Biochemist: What surface does the binder cover?

Structural biologist: A patch of strands and loops on an SH3 domain-containing protein from Cyanophyceae, where aromatic rings lie beside acidic side chains. Every structure and outcome here is predicted, not measured.

Biochemist: The target sequence is: MNAPVKVRVIEAYTTPYPNPVKFEVGEQVSLGQRDDEYPGWIWVTASGGKEGWAPEVLLDIDASGSRATALETYSARELNTHEEEILTVYRELNEWYWVCNADGQMGWVPIKTVTRL

The starting design, a 72-residue helical minibinder, is: NSASLWELIQELRFAKPELMIEINRIKREIEEEGLSEDSEEGRELQRLEREYRAVIERIRELKERLRELERQ

Co-folded model of the target and the binder:
């Protein structure tokens, strides 16, 4: 087990997505467009009608390109952050980190908003 | 100034998901009802897609301007 990577927030981030999409491994989802800002993110609509961005690598996309089966359980939750906040990094996908803050809350933050310690 | 640019970028960031949600809803309606690109719904989809691309382009432009100010 490697020592946990810690980062410091250098630019406050506020999520524009108050109702993050979630899906579970094996769930079938509907696909929309790929994100033009961050490569590797695709719009999904999960069961129950929630929609949002998900990493394409977590999806087994069918031949039509319009549906996929989830390869793992996922949440699109993003954290709101403030400058100088210290976060622990657990995963890196497509220019985003999955992190945990001091309060134990987990979510995505853009890599460009933080710097490694 | 850089704070004003940052605030404008945030406004545009909050517009993106609203547009994407609207785009996907009208795409589903077009598909489910078999509507053509010439329908009112098809024309609205084209307008929304242009607006979405314009928002992305504007964000890129403003971020470039913000980087230039931060170099000064």
């Amino acid at each position: 087990m490697n020592a946990p990577v810690k980062v410091r927030v250098i630019e406050a981030y506020t999520t524009p997505y108050p109702n993050p999409v979630k899906f579970e491994v094996g769930e079938q989802v509907s696909l929309g467009q790929r994100d033009d800002e961050y490569p590797g993110w695709i719009w999904v609509t999960a069961s129950g009608g929630k929609e949002g961005w998900a990493p394409e690598v977590l999806l087994d996309i069918d031949a039509s390109g319009s549906r996929a089966t989830a390869l793992e359980t996922y949440s699109a939750r993003e954290l709101n952050t403030h400058e100088e906040e210290i976060l622990t990094v657990y995963r890196e996908l497509n220019e985003w980190y999955w992190v945990c803050n001091a309060d134990g809350q987990m979510g995505w933050v853009p890599i460009k908003t933080v710097t490694r310690l | 100034n850089s704070a004003s640019l940052w605030e404008l970028i945030q406004e545009l960031r909050f517009a993106k998901p609203e547009l994407m949600i609207e785009i996907n809803r009208i795409k589903r309606e077009i598909e489910e009802e078999g509507l053509s690109e010439d329908s009112e719904e098809g024309r609205e989809l084209q307008r929304l897609e242009r607006e979405y691309r314009a928002v992305i382009e504007r964000i890129r432009e403003l971020k470039e301007r913000l980087r230039e100010l931060e170099r000064q």

In its first helix, Phe14 rests on target Thr15 and Pro16, Lys16 pairs with target Asp35 and Glu37, and Lys27 grazes target Gln33. Any binding penalty from Phe14Trp, Lys16Glu and Lys27Tyr?

Structural biologist: Yes, a large predicted penalty, with no reliable placement of the binder. Glu16 may repel the acids that lysine attracted, though the mutations aren't separable. The starting design remains our template, the best so far.

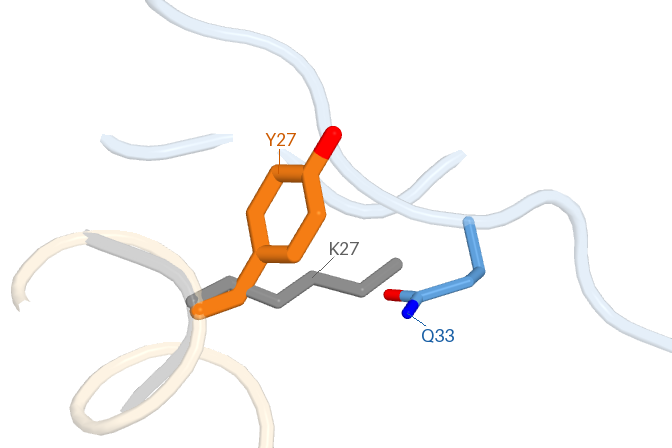
Lys27Tyr, overlaid on the earlier pose near target Gln33, with the old side chain gray, the new orange and target residues blue. Dashes in these pictures mark polar contacts in a single prediction; some don't hold up in repeat predictions, and the text doesn't count them.

Biochemist: Binder Pro17 lies against target Pro16 and Tyr17. Would Pro17His, with Phe14Leu nearby, likely compromise the hold?

Structural biologist: Unlikely; it would probably tighten, and this becomes the template. Leu14 covers target Pro16 and Tyr17, while His17 meets target Tyr17 and Trp43. The binder shifts, bringing its Trp6 onto target Pro110 and Lys112. Broader packing may outweigh two hydrogen bonds lost by binder Arg13.

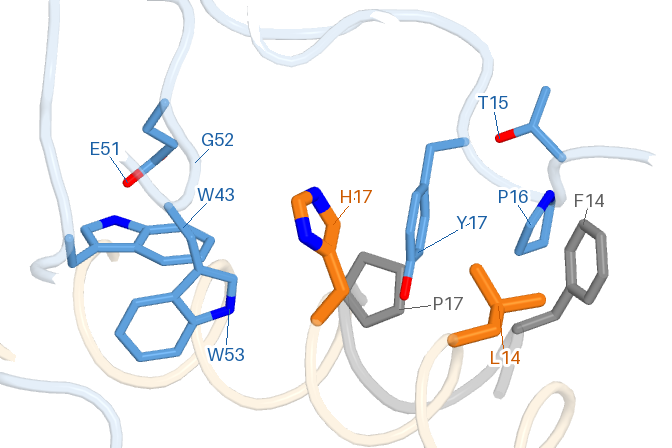
Pro17His and Phe14Leu with target Thr15, Pro16, Tyr17 and Trp43.

Biochemist: Arg13 and the second helix's Lys63 both bond with target Glu37 and Tyr38, and Ile56 touches target Asp36. Is the Arg13Lys, Ile56Leu, Lys63Arg variant predicted to bind better?

Structural biologist: No, predicted far worse, without a dependable pose. The swaps look conservative, but lysine offers fewer hydrogen-bonding options than arginine, which could matter at position 13.

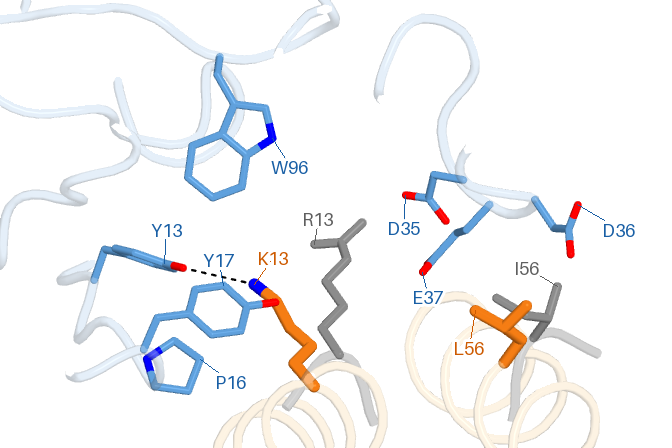
Arg13Lys and Ile56Leu with target Tyr13, Tyr17, Asp36 and Glu37.

Biochemist: Asn24 brushes target Trp43 and Glu51, Arg60 hydrogen-bonds to target Asp36's backbone, and Lys63 pairs with target Glu37 and Glu95. Any penalty from Asn24Val, Arg60Ala and Lys63Glu?

Structural biologist: Yes, a heavy one is predicted. Val24 makes only glancing contact, Ala60 loses the bond, and Glu63 pairs with target Lys112 but faces target Glu37. Losing positive charge beside that acidic loop probably hurts.

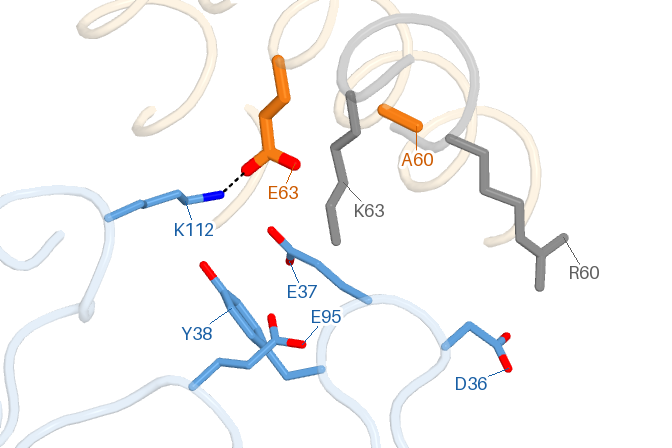
Lys63Glu and Arg60Ala with target Asp36, Glu37, Glu95 and Lys112.

Biochemist: Gln10 skims target Tyr13. Lys16 lies on target Trp53 while holding its salt bridges, and Tyr52 grazes target Asp35, Asp36 and Trp53. Would Gln10Leu, Lys16Arg and Tyr52Arg compromise the hold?

Structural biologist: Yes, severely, by prediction; no trustworthy pose emerges. Arginine keeps position 16's charge, so its shape may fit poorly, or the other mutations may be responsible.

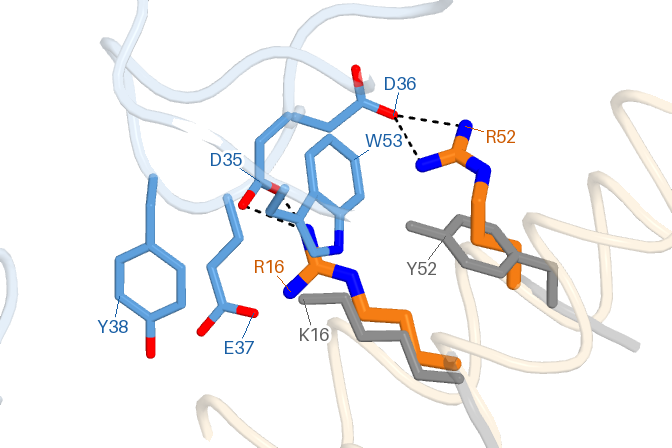
Lys16Arg and Tyr52Arg with target Asp35, Asp36, Glu37 and Trp53.

Biochemist: Ile56 and Ile59 sit against target Asp36 and Glu37, respectively. Is the Ile56Thr, Ile59Val variant predicted to be the better binder?

Structural biologist: No, predicted worse. Val59 keeps its contact, but Thr56 scarcely reaches Asp36, and binder Lys16 leaves target Trp53. A smaller, polar residue at 56 may pack less well.

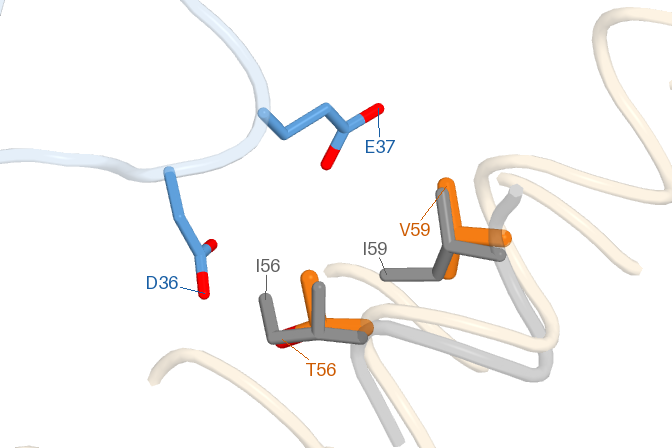
Ile56Thr and Ile59Val with target Asp36 and Glu37.

Biochemist: Ala3 has no lasting target contact. Any penalty from Ala3Arg plus Ile59Gly, which removes a side chain lying against target Glu37?

Structural biologist: None; it's a predicted bonus, and both join the template. Neither new residue steadily touches the target, so the cause is unclear. It may be indirect: binder Arg13 moves from target Glu37 and Tyr38 to target Tyr13, Glu78 and Trp96.

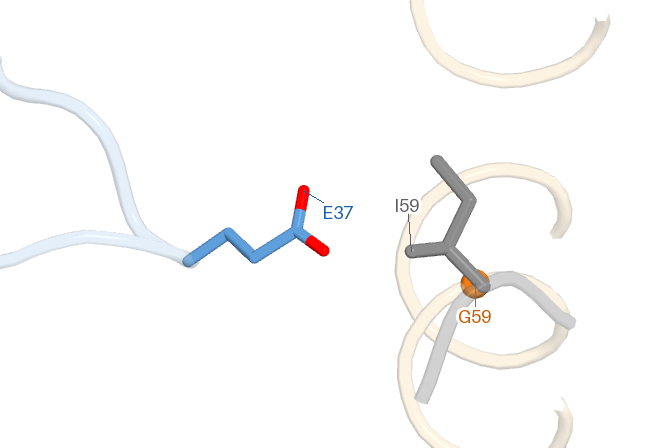
Ile59Gly beside target Glu37.

Biochemist: Gln10 now skims target Tyr13 and Trp96, Asn24 still brushes target Trp43, and Lys63 bonds with target Glu37 and Tyr38. Would Gln10Met, Asn24Val and Lys63Arg loosen the hold?

Structural biologist: Unlikely; it's expected to tighten, so all three carry forward. Met10 settles on Tyr13 and Trp96, Val24 on Trp43, and Arg63 lies along Glu37, keeping the salt bridge. Nonpolar side chains plausibly suit those rings better than amides. Val24 and Arg63 both appeared in losing variants, so a group's result needn't apply to each member.

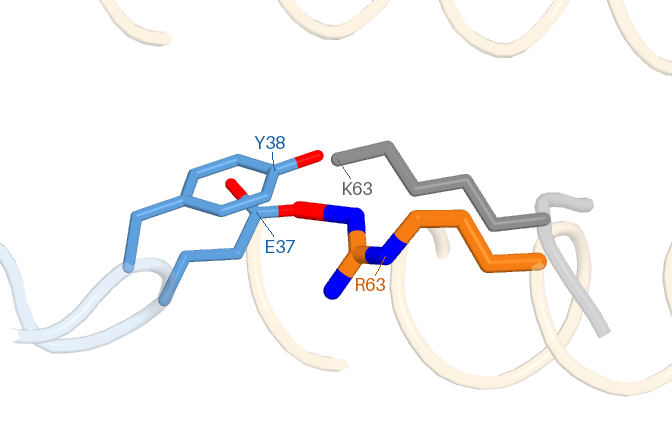
Lys63Arg with target Glu37 and Tyr38.

Biochemist: Beyond Arg63's salt bridge, Leu66 just reaches target Lys112. Is the Arg63His, Leu66Tyr variant predicted to bind better?

Structural biologist: No, predicted much worse. His63 hydrogen-bonds to target Glu37 and Tyr38, while Tyr66 adds little contact. Histidine is mostly neutral, so the lost salt bridge is a likely cause.

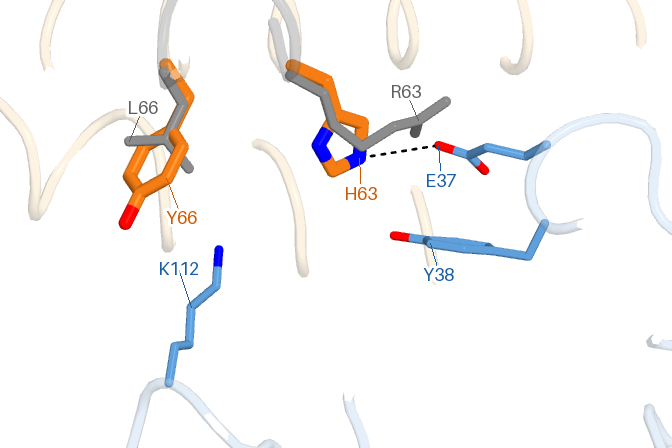
Arg63His and Leu66Tyr with target Glu37, Tyr38 and Lys112.

Biochemist: Target Lys112, which Leu66 grazes, also pairs with binder Glu70. Any penalty from Leu66Ile and Glu70His?

Structural biologist: Yes, a large computed one. Neither replacement stays in contact with the target, suggesting that this charge pair matters.

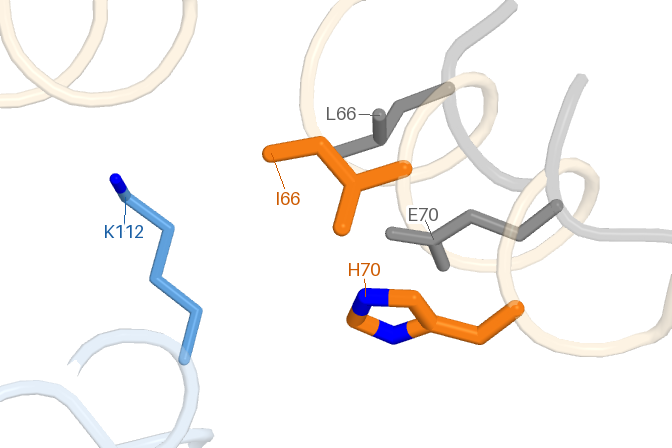
Glu70His and Leu66Ile near target Lys112.

Biochemist: Arg13 lies on target Tyr17 and Trp96 and pairs with target Glu78. Met20 nestles among target Gln33, Trp43 and Trp53, while Tyr52 skirts the acidic loop. Would Arg13Tyr, Met20Asp and Tyr52Met compromise the hold?

Structural biologist: Yes, badly, in the prediction, leaving no credible pose. Losing a salt bridge and pushing a charge between tryptophans could each be costly.

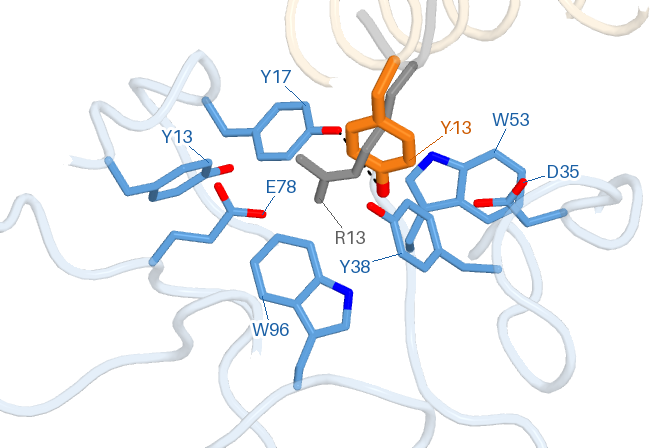
Arg13Tyr with target Tyr13, Tyr17, Glu78 and Trp96.

Biochemist: In this template Arg3 pairs with target Glu11, and Arg60 still holds target Asp36's backbone. Any penalty from Arg3Ala and Arg60Asp?

Structural biologist: Yes, a steep predicted penalty. Both interactions vanish, and Asp60 sits near target Glu37, probably adding repulsion.

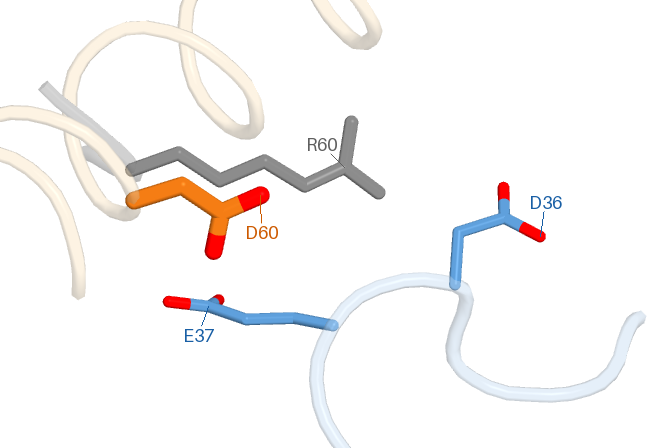
Arg60Asp with target Asp36 and Glu37.

Biochemist: Glu7 sits near target Glu11, Ile21 contacts target Trp43 and Glu51, and Ile26 has no steady target partner. Is the Glu7Arg, Ile21Ala, Ile26Thr variant predicted to be the better binder?

Structural biologist: Yes, predicted better, and it becomes the template. Arg7 forms a salt bridge with Glu11, Ala21 still touches Trp43, and Thr26 stays off the interface. Binder Arg13 also regains a hydrogen bond to target Tyr13. Turning repulsion into attraction is the likeliest explanation, though it isn't isolated.

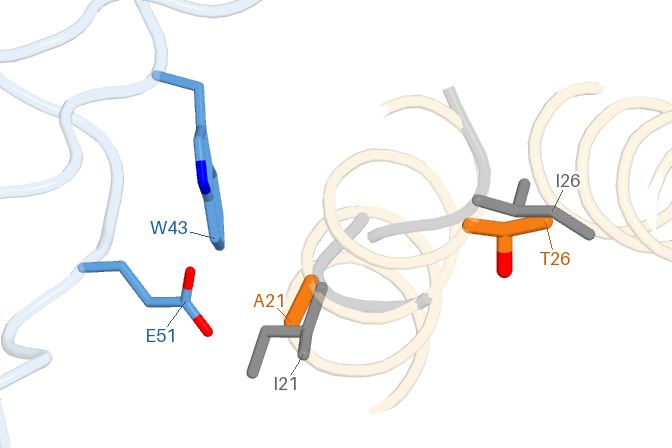
Ile21Ala and Ile26Thr with target Trp43 and Glu51.

Biochemist: Met10, His17 and Met20 all lie against the target's aromatic rings. Would Met10Phe, His17Phe and Met20Thr compromise the hold?

Structural biologist: Yes, it's predicted to weaken. Yet Phe10 adds target Pro110, Phe17 adds target Gly52 and Trp53, and Thr20 keeps methionine's partners. Binder Arg60 loses its bond to the target backbone, but the contacts don't clearly explain the decline.

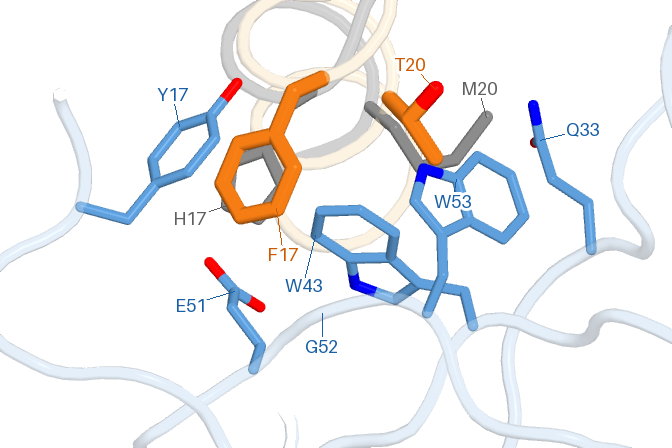
His17Phe and Met20Thr with target Tyr17, Gln33, Trp43 and Trp53.

Biochemist: Ile56 now rests on target Glu37, and binder Glu61 has no stable target contact. Any penalty from Ile56Val and Glu61Gln?

Structural biologist: None predicted, and no bonus either, so the template stands. Val56 keeps the contact and Gln61 makes none; a slightly smaller nonpolar residue seems sufficient.

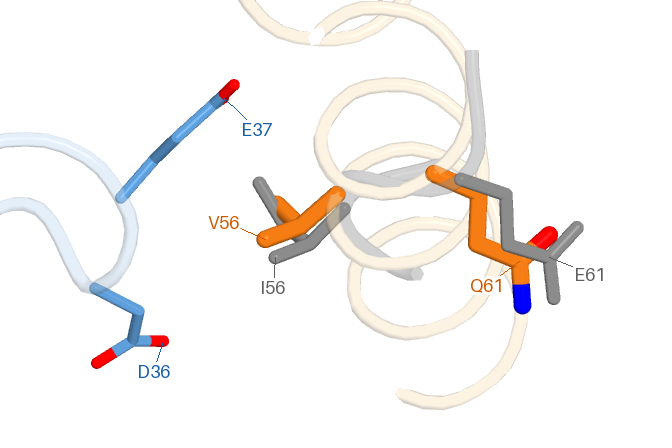
Ile56Val and Glu61Gln with target Asp36 and Glu37.

Biochemist: Is Ile56Val with Arg60Lys, replacing the arginine bonded to target Asp36, predicted to bind better?

Structural biologist: No, predicted comparable, and neither is kept. Both residues lie against target Glu37. The backbone bond goes, as does binder Arg13's bond to target Tyr13, so positive charge at 60 may matter more than the particular bond.

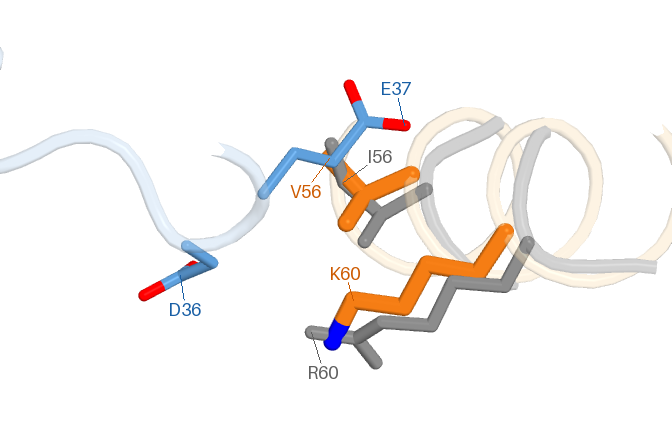
Ile56Val and Arg60Lys with target Asp36 and Glu37.

Biochemist: Which design comes out best overall?

Structural biologist: The template carrying Ala3Arg, Glu7Arg, Gln10Met, Phe14Leu, Pro17His, Ile21Ala, Asn24Val, Ile26Thr, Ile59Gly and Lys63Arg. It is predicted to bind far better than the start, with a confidently modelled interface.

Its sequence is: NSRSLWRLIMELRLAKHELMAEIVRTKREIEEEGLSEDSEEGRELQRLEREYRAVIERGRELRERLRELERQ

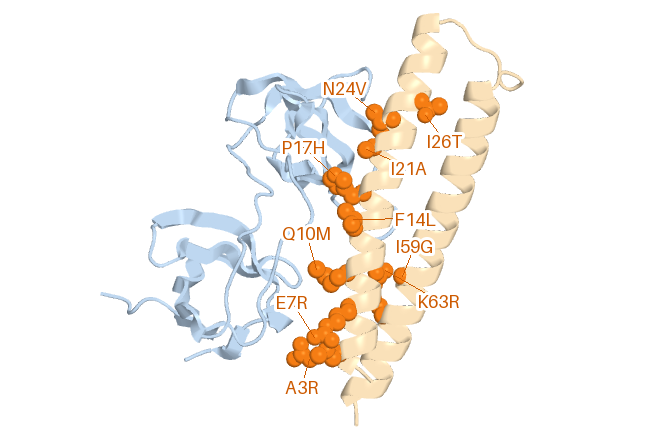
The final complex, with the target pale blue, the binder pale orange and side chains changed from the start as orange spheres.

Biochemist: So what does this target want from a binder?

Structural biologist: The predictions favor a first helix that covers the target's rings with moderate or small side chains: Met10, Leu14, His17, Met20, Ala21 and Val24, with Trp6 alongside on target Pro110. Adding more aromatic contacts isn't automatically helpful.

Around that patch, they favor positive charges: Arg3 and Arg7 for target Glu11, Arg13 for target Glu78, and Lys16, Arg63 and arginine or lysine at 60 for the acidic loop. Isoleucine or valine suits position 56, and Glu70 complements target Lys112.

They argue against acids at binder positions 16, 20, 60 and 63, against giving up Glu70, and against even conservative swaps of Arg13 or Lys16, although each warning comes from variants with several mutations.